The target is MobC, a bacterial plasmid mobilization relaxosome protein.

Target sequence: MRKKYNTPHRSRVVKTRLSEDEYADFTARLAPYGISQSEFLRQAIRRTAIRPVIHVSAVNDELLSAVGKLTAEYGRIGGNLNQIARYLNEYGAPYNALSGEVRAAIADLAALKYEVLKKVGDAVGNTQAYQL

Starting minibinder: MNKILKELYDLMDKMMKKLNSVGKSMKKYIKDDSPESRELIEILKEFKESKKEYIESKKEYFGDDDDFDFDFDFDFDFDFDFDQ

Modelled complex:
Amino acid sequence: MRKKYNTPHRSRVVKTRLSEDEYADFTARLAPYGISQSEFLRQAIRRTAIRPVIHVSAVNDELLSAVGKLTAEYGRIGGNLNQIARYLNEYGAPYNALSGEVRAAIADLAALKYEVLKKVGDAVGNTQAYQL
Amino acid sequence: MNKILKELYDLMDKMMKKLNSVGKSMKKYIKDDSPESRELIEILKEFKESKKEYIESKKEYFGDDDDFDFDFDFDFDFDFDFDQ
């Protein structure tokens, strides 16, 4: 019955217990991502890198949930703006001014998203752990 | 509430202002029942839904209090009845 694995294999289990309120909150935080509980937990661990949370124990969980919701909203908005930018390019000259405004908004959205991620990184731990 | 959450939602407020500005400009290009106008209308409906979801998300962390109510028109006034 021995199996040999030559790629990463998830053989370690970490578990905890949650109160009913904690579980409800976990479920609500998970829902926007549309992924498994295990994948959510793995990404949460990876995205915080390590929880050397000197200033932000319970606040980190709320912050991560808020970032998830804001990132989902950014994704919807960005996708819709990109789609309309393609349409306006195809429709040509009557829409050139609107196309320019849409492309400027896409650039502004990208800049604002970057500021959000930067503030999250500063809040979780300004270690520059992932700098080059 | 957390200072950092407030700062994040302040940045998202700026994003929603940009969306509102784009939506108002798009509305000016919706003049008849054309394929181009229908595509713009569908995107404006998505912007309205995104605004609604953002407001609900912000309310979750900052409550129903009007402390974060904007003087800005987050109301995407996208009435697509061409009779209006």
């Amino acid at each position: 019955m021995r199996k040999k694995y030559n790629t990463p294999h998830r053989s370690r289990v970490v578990k905890t217990r949650l109160s009913e309120d904690e579980y409800a909150d976990f479920t609500a935080r998970l829902a926007p991502y549309g992924i498994s509980q295990s994948e959510f937990l793995r990404q949460a661990i990876r995205r915080t890198a390590i929880r050397p949370v000197i200033h932000v124990s319970a606040v980190n969980d709320e912050l991560l949930s808020a970032v998830g919701k804001l990132t989902a909203e950014y994704g919807r908005i960005g996708g819709n703006l990109n789609q309309i930018a393609r349409y306006l390019n195809e429709y040509g000259a009557p829409y050139n001014a609107l196309s320019g405004e849409v492309r400027a908004a896409i650039a502004d959205l990208a800049a604002l998203k970057y500021e959000v991620l930067k503030k999250v990184g500063d809040a979780v731990g300004n270690t520059q752990a992932y700098q080059l | 509430m957390n200072k950092i959450l407030k700062e994040l939602y302040d940045l998202m407020d700026k994003m929603m202002k940009k969306l509102n500005s784009v939506g108002k400009s798009m509305k000016k290009y919706i003049k008849d029942d054309s394929p181009e106008s229908r595509e713009l209308i569908e995107i404006l409906k998505e912007f309205k839904e995104s605004k609604k979801e953002y407001i609900e998300s912000k309310k979750e962390y900052f409550g129903d209090d009007d402390d974060f109510d904007f003087d800005f028109d987050f109301d995407f006034d996208f009435d697509f009845d061409f009779d209006q």

Every structure and outcome here is computed by prediction, not measured in an assay.

## Variant 1: S50N

Ser50, in the binder's second helix, rests against target Ile77. Would S50N be expected to raise or lower binding?

Most likely neither, so the starting design remains the incumbent, the best so far. The variant's placement is too uncertain to show what asparagine touches.

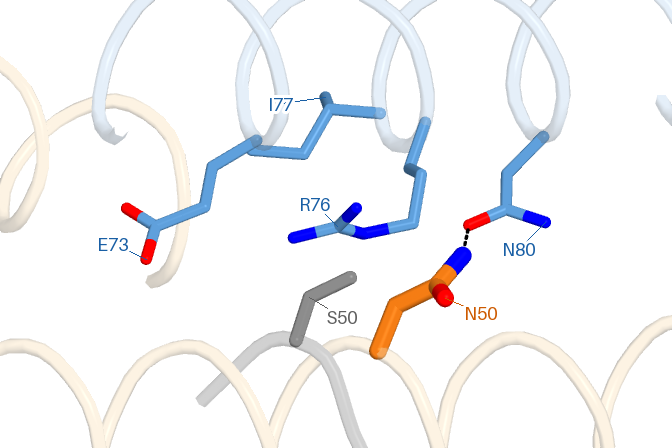
S50N near target Glu73, Arg76, Ile77 and Asn80, with the old side chain gray, the new orange and target residues blue. In every panel, a dashed line is a polar contact in that particular model; the description keeps to bonds found in a majority of the models.

## Variant 2: N2T+E36M+E53Y

Binder Asn2 has no consistent partner, loop residue Glu36 meets target Tyr91 and Tyr95, and second-helix Glu53 forms a salt bridge with target Arg76. Is this variant a predicted gain, a loss or neutral?

Neutral, and it is not kept. Met36 additionally reaches target Tyr87 and Leu88, while Tyr53 lies against target Glu73. The extra packing may offset the lost bridge.

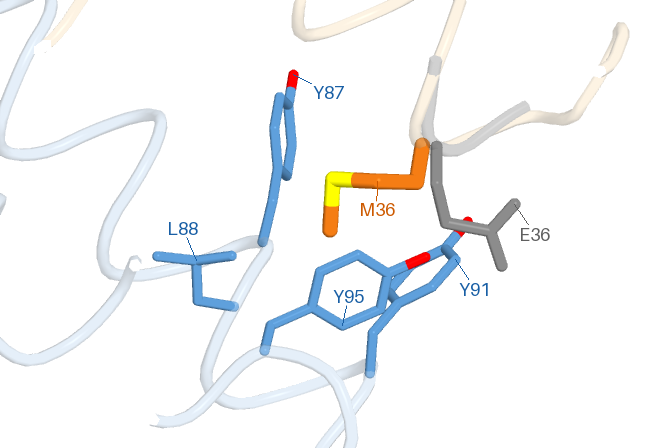
E36M beside target Tyr87, Leu88, Tyr91 and Tyr95.

## Variant 3: Y9I+K18D

In the binder's first helix, Tyr9 touches target Leu70 and Lys18 pairs with target Asp108. Do these changes make the modelled binder less sticky?

Yes, so the incumbent stays. No reliable structure emerges, but Asp18 could repel target Asp108, and isoleucine may fit less well than tyrosine.

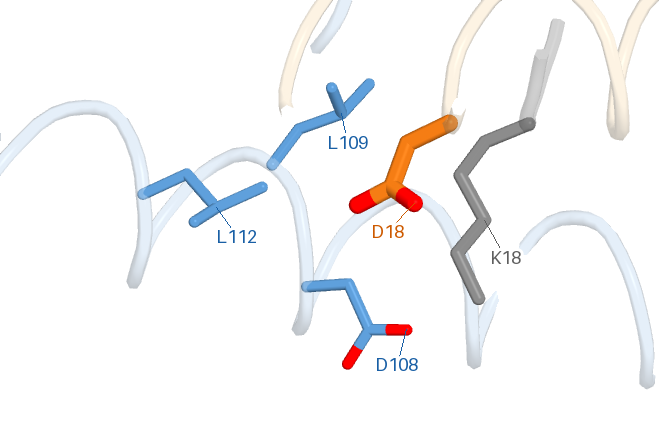
K18D near target Asp108, Leu109 and Leu112.

## Variant 4: L8I+E53N

The binder's first-helix Leu8 contacts target Val116, Lys119 and Val120, while its Glu53 bridges to target Arg76. Is this variant predicted to bind more weakly?

More strongly, in fact, and both changes carry forward. Ile8 keeps target Lys119, and Asn53 hydrogen-bonds to target Glu73. A neutral amide may suit that acidic neighbor better than glutamate, though either change could be responsible.

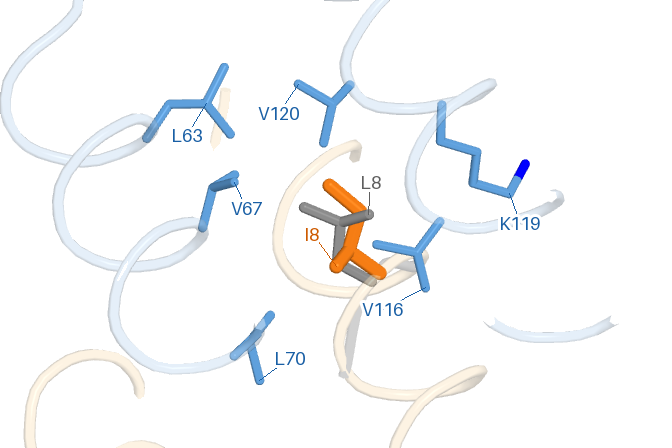
L8I among target Leu63, Leu70, Val116, Lys119 and Val120.

## Variant 5: Y29A+S50N+S57L

The binder's first-helix Tyr29 leans on target Tyr95 and Leu98. In its second helix, Ser50 grazes target Glu73 and Ile77, and Ser57 lacks a regular partner. Do these changes leave predicted affinity intact?

No, it drops sharply, and they are discarded. Without a dependable structure, the loss cannot be traced to any one change.

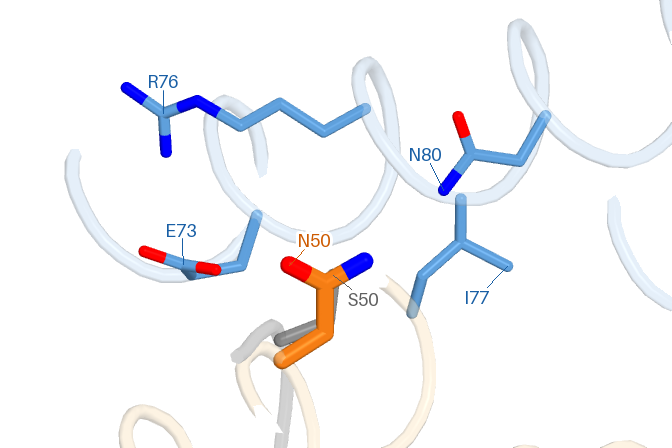
S50N beside target Glu73, Arg76, Ile77 and Asn80.

## Variant 6: L40R+F47L

In the binder's second helix, Leu40 currently makes no lasting contact, and Phe47 meets target Leu81. With these changes, would the modelled complex be more or less stable?

Much less stable, so the incumbent holds. The geometry is uncertain, but adding charge and removing an aromatic ring may disrupt this helix's hydrophobic face.

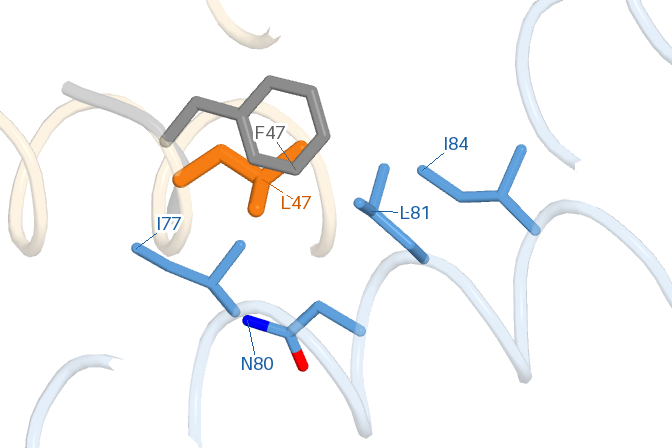
F47L near target Ile77, Asn80, Leu81 and Ile84.

## Variant 7: I43V

The binder's second-helix Ile43 touches target Asn80. Would I43V be expected to raise or lower binding?

Raise it, most likely, making this the incumbent. Val43 settles against target Ile84, although binder Lys18 loses target Ala105. Valine is also branched but one carbon smaller, which may let the helices fit together more comfortably.

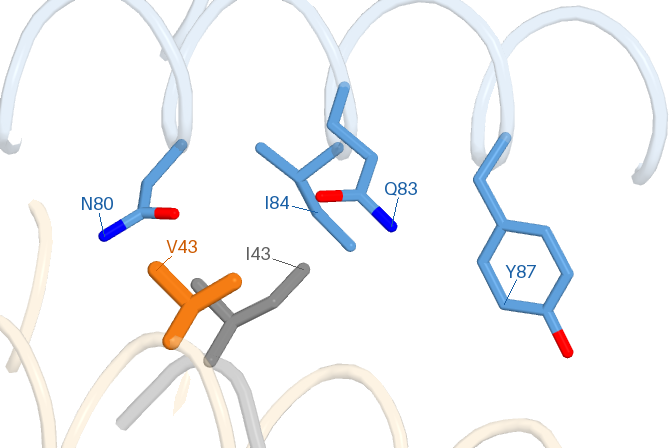
I43V among target Asn80, Gln83, Ile84 and Tyr87.

## Variant 8: K18E+Y29E+E36D

Binder Lys18 pairs with target Asp108, binder Tyr29 contacts target Tyr95 and Leu98, and binder Glu36 meets target Tyr91 and Tyr95. Is the predicted effect a gain, a loss or neutral?

A large loss, and nothing is kept. The new contacts are unknown, but Glu18 plausibly turns attraction into repulsion, while Glu29 would bring charge to a largely nonpolar patch.

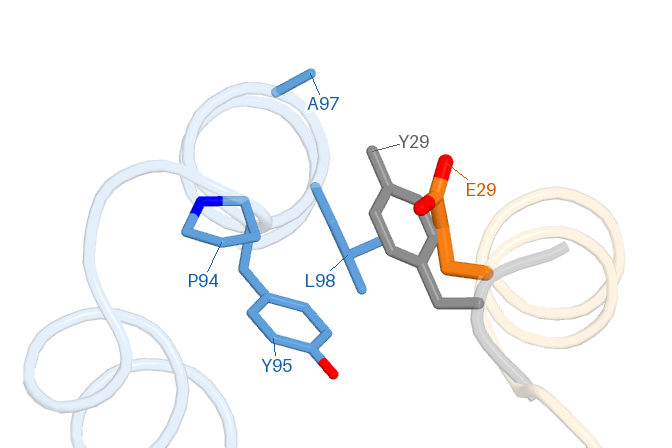
Y29E, overlaid on the incumbent's structure, near target Pro94, Tyr95, Ala97 and Leu98.

## Variant 9: M12S+S50N

The binder's first-helix Met12 lies against target Leu70, and its Ser50 now hydrogen-bonds to target Glu73. Does this variant become less sticky in the prediction?

No, it becomes stickier and takes over as incumbent. Ser12 hydrogen-bonds to target Tyr74, while Asn50 touches target Ile77 and hydrogen-bonds to target Asn80. Other contacts shift, with binder Asn53 losing its bond to target Glu73. Since S50N alone was neutral earlier, any benefit from it probably depends on the surrounding changes.

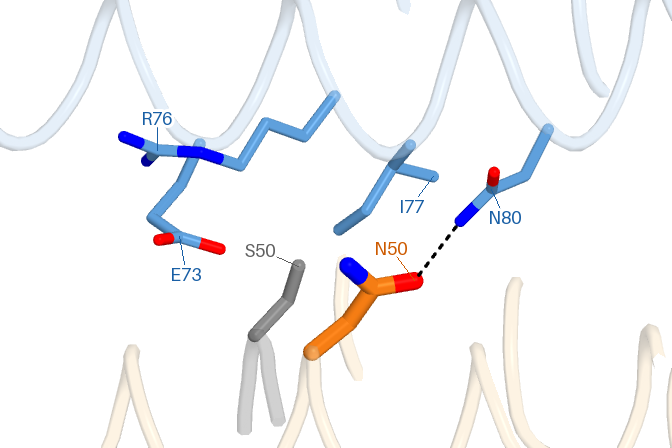
S50N with target Glu73, Arg76, Ile77 and Asn80.

## Variant 10: N2H+V22Y

In the binder's first helix, Asn2 has no settled contact, and Val22 brushes target Leu81, Glu101, Val102 and Ala105. Should we expect a weaker binder?

Yes, the prediction is far weaker, and the incumbent stays. No trustworthy arrangement emerges. Tyrosine may be too bulky for valine's enclosed space, though its effect is not isolated.

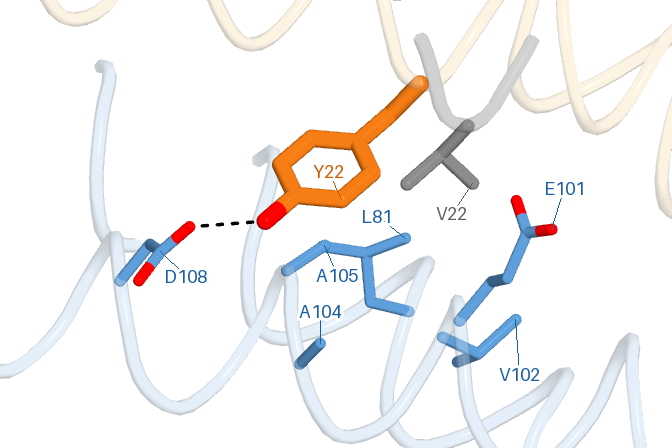
V22Y among target Leu81, Glu101, Val102 and Ala105.

## Variant 11: E60Y

The binder's second-helix Glu60 forms a salt bridge with target Lys69. Does E60Y leave computed affinity intact?

Yes, roughly, so the incumbent is unchanged. Tyr60 only skims that lysine, suggesting the bridge contributes little, as is common for charge pairs exposed to water.

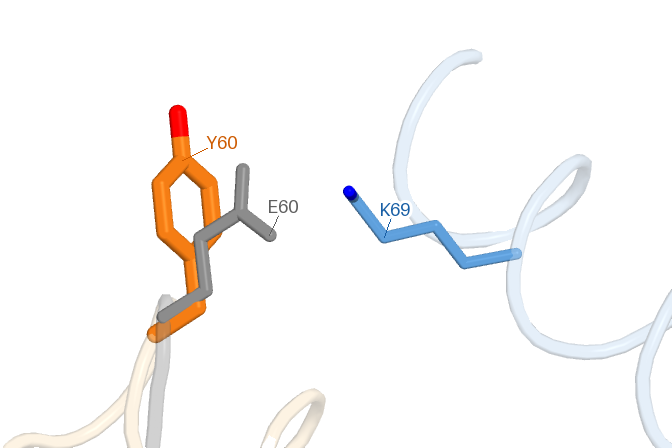
E60Y beside target Lys69.

## Variant 12: Y9I+E36D

Binder Tyr9 rests on target Leu70, and binder Glu36 on target Tyr91. Would these changes make the predicted complex more or less stable?

Far less stable, and both are dropped. The binder's position is unresolved. Each shorter side chain might fail to reach its partner, but neither is tested alone.

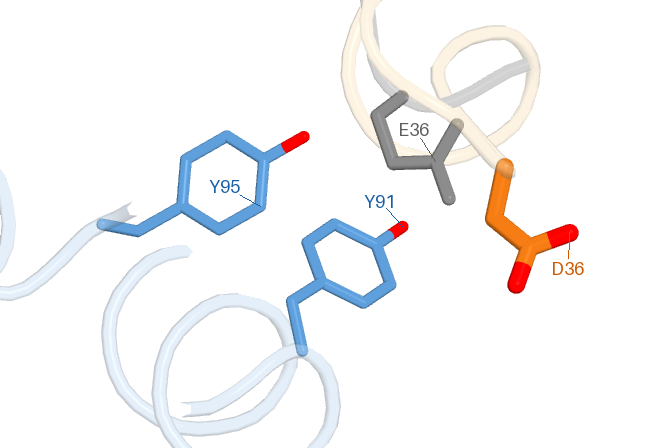
E36D near target Tyr91 and Tyr95.

## Variant 13: M1L+M26Q+E39N

The binder's terminal Met1 touches target Val59, its first-helix Met26 meets target Ile84 and Leu98, and its second-helix Glu39 lies against target Tyr87. Would these changes be expected to raise or lower binding?

Lower it greatly, so the incumbent remains. Contacts cannot be assigned, but polar glutamine between two hydrophobic target residues is one plausible cause.

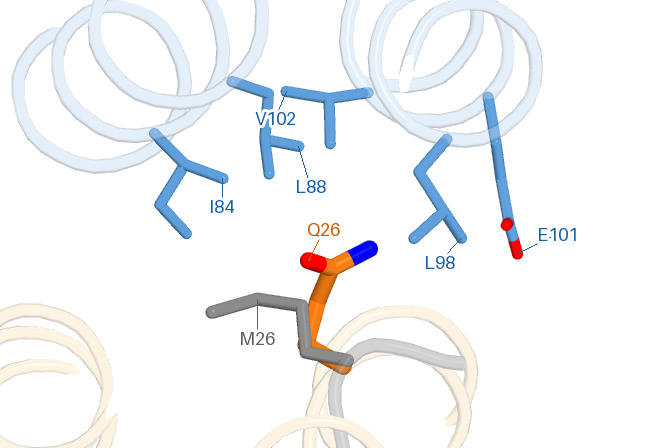
M26Q among target Ile84, Leu88 and Leu98.

## Variant 14: E39L

Binder Glu39 sits against the ring of target Tyr87. Is E39L a predicted gain, a loss or neutral?

A loss, and it is not kept. Leu39 reaches both target Tyr87 and Tyr91, but distant contacts rearrange, with binder Leu11 losing target Glu115 and Val116. Local packing does not explain the result; the binder may sit less favorably overall.

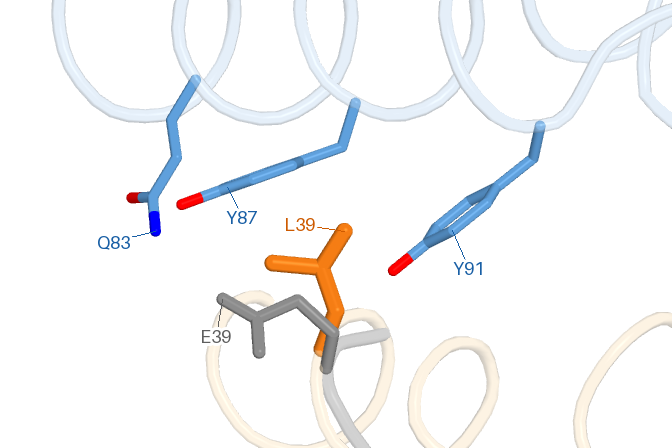
E39L beside target Gln83, Tyr87 and Tyr91.

## Variant 15: Y29A+P35I+K51L

Binder Tyr29 contacts target Tyr95 and Leu98, loop residue Pro35 grazes target Tyr91, and second-helix Lys51 has no regular partner. Does the modelled binder become less sticky?

No, stickier, and all three changes carry forward. Ala29 retains only faint contact, but Ile35 engages target Tyr91 and Tyr95, and Leu51 reaches target Ile77. This added hydrophobic packing may outweigh the missing ring.

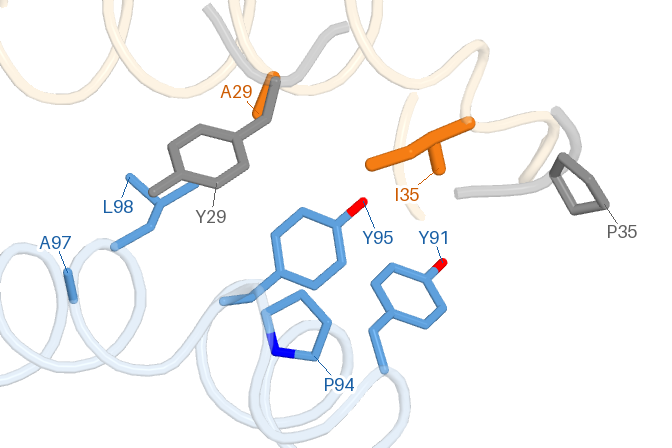
Y29A+P35I near target Tyr91, Pro94, Tyr95 and Leu98.

## Variant 16: I4L+E46N

The binder's first-helix Ile4 touches target Leu63 and Ala123, and its second-helix Glu46 meets target Asn80. Is this predicted to be a weaker binder?

No, just about equivalent, so the incumbent stays. Both new residues touch their partners only lightly. Contacts gained elsewhere, including binder Leu11 with target Lys119, may compensate.

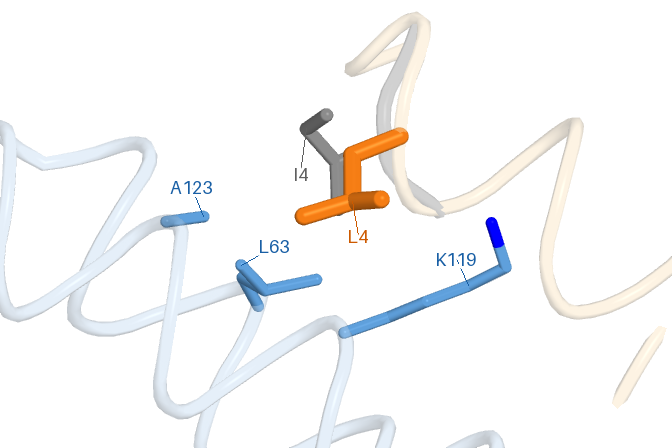
I4L near target Leu63, Lys119 and Ala123.

## Variant 17: I8L+E46N

Binder Ile8 lies against target Val116 and Lys119, and binder Glu46 against target Asn80. Do these changes leave predicted affinity intact?

No, it falls steeply, and neither is kept. Leu8 contacts target Leu63 and Val116, while Asn46 scarcely reaches target Asn80. Binder Met1, Leu5 and Tyr9 lose target Leu63, Ala66 and Leu70, respectively. Because E46N was tolerated alongside I4L, leucine unsettling the first helix is the likelier explanation.

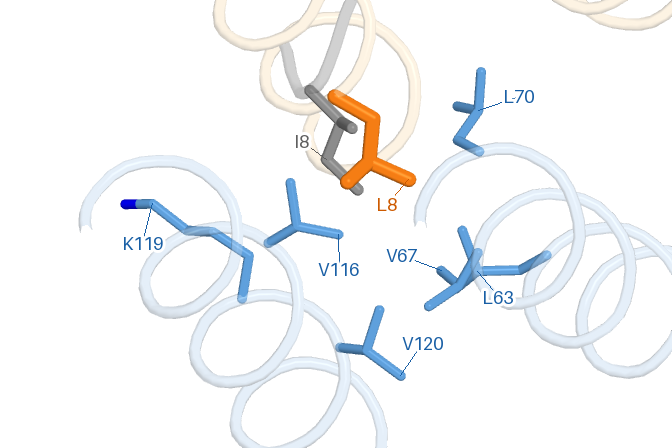
I8L among target Leu63, Leu70, Val116 and Lys119.

## What MobC wants from a binder

The best design is variant 15, which carries L8I+M12S+Y29A+P35I+I43V+S50N+K51L+E53N. Its interface is confidently modelled, and it is predicted to bind far better than the start.

Final sequence: MNKILKEIYDLSDKMMKKLNSVGKSMKKAIKDDSIESRELIEVLKEFKENLKNYIESKKEYFGDDDDFDFDFDFDFDFDFDFDQ

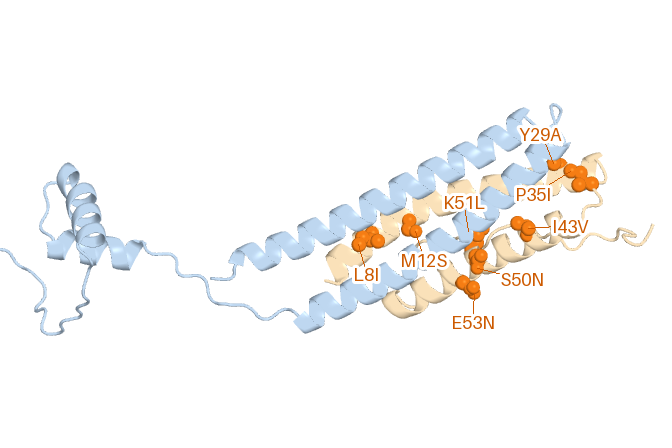
The final complex, with the target pale blue, the binder pale orange and changed side chains as orange spheres.

The predictions favor a long hydrophobic face across both binder helices. Binder Ile8 and Met15 cover target Val116, Leu112 and Leu109; binder Leu19, Phe47 and Leu51 gather around target Ile77; and binder Met26, Leu40 and Val43 meet target Ile84. In the loop, binder Ile35 engages target Tyr91 and Tyr95. Fit seems to matter more than bulk: valine is preferred at 43 and, less certainly, isoleucine at 8 and a compact residue at 22.

Favored designs also match polar groups, pairing binder Ser12, Asn50 and Lys18 with target Tyr74, Asn80 and Asp108, respectively. The salt bridge at binder position 60 appears dispensable.

The predictions disfavor leucine in place of binder Glu39. From combined changes only, they also caution against acids at 18, tyrosine at 22, isoleucine at 9, aspartate at 36, leucine at 47, and polar or charged replacements at the hydrophobic positions 26 and 40.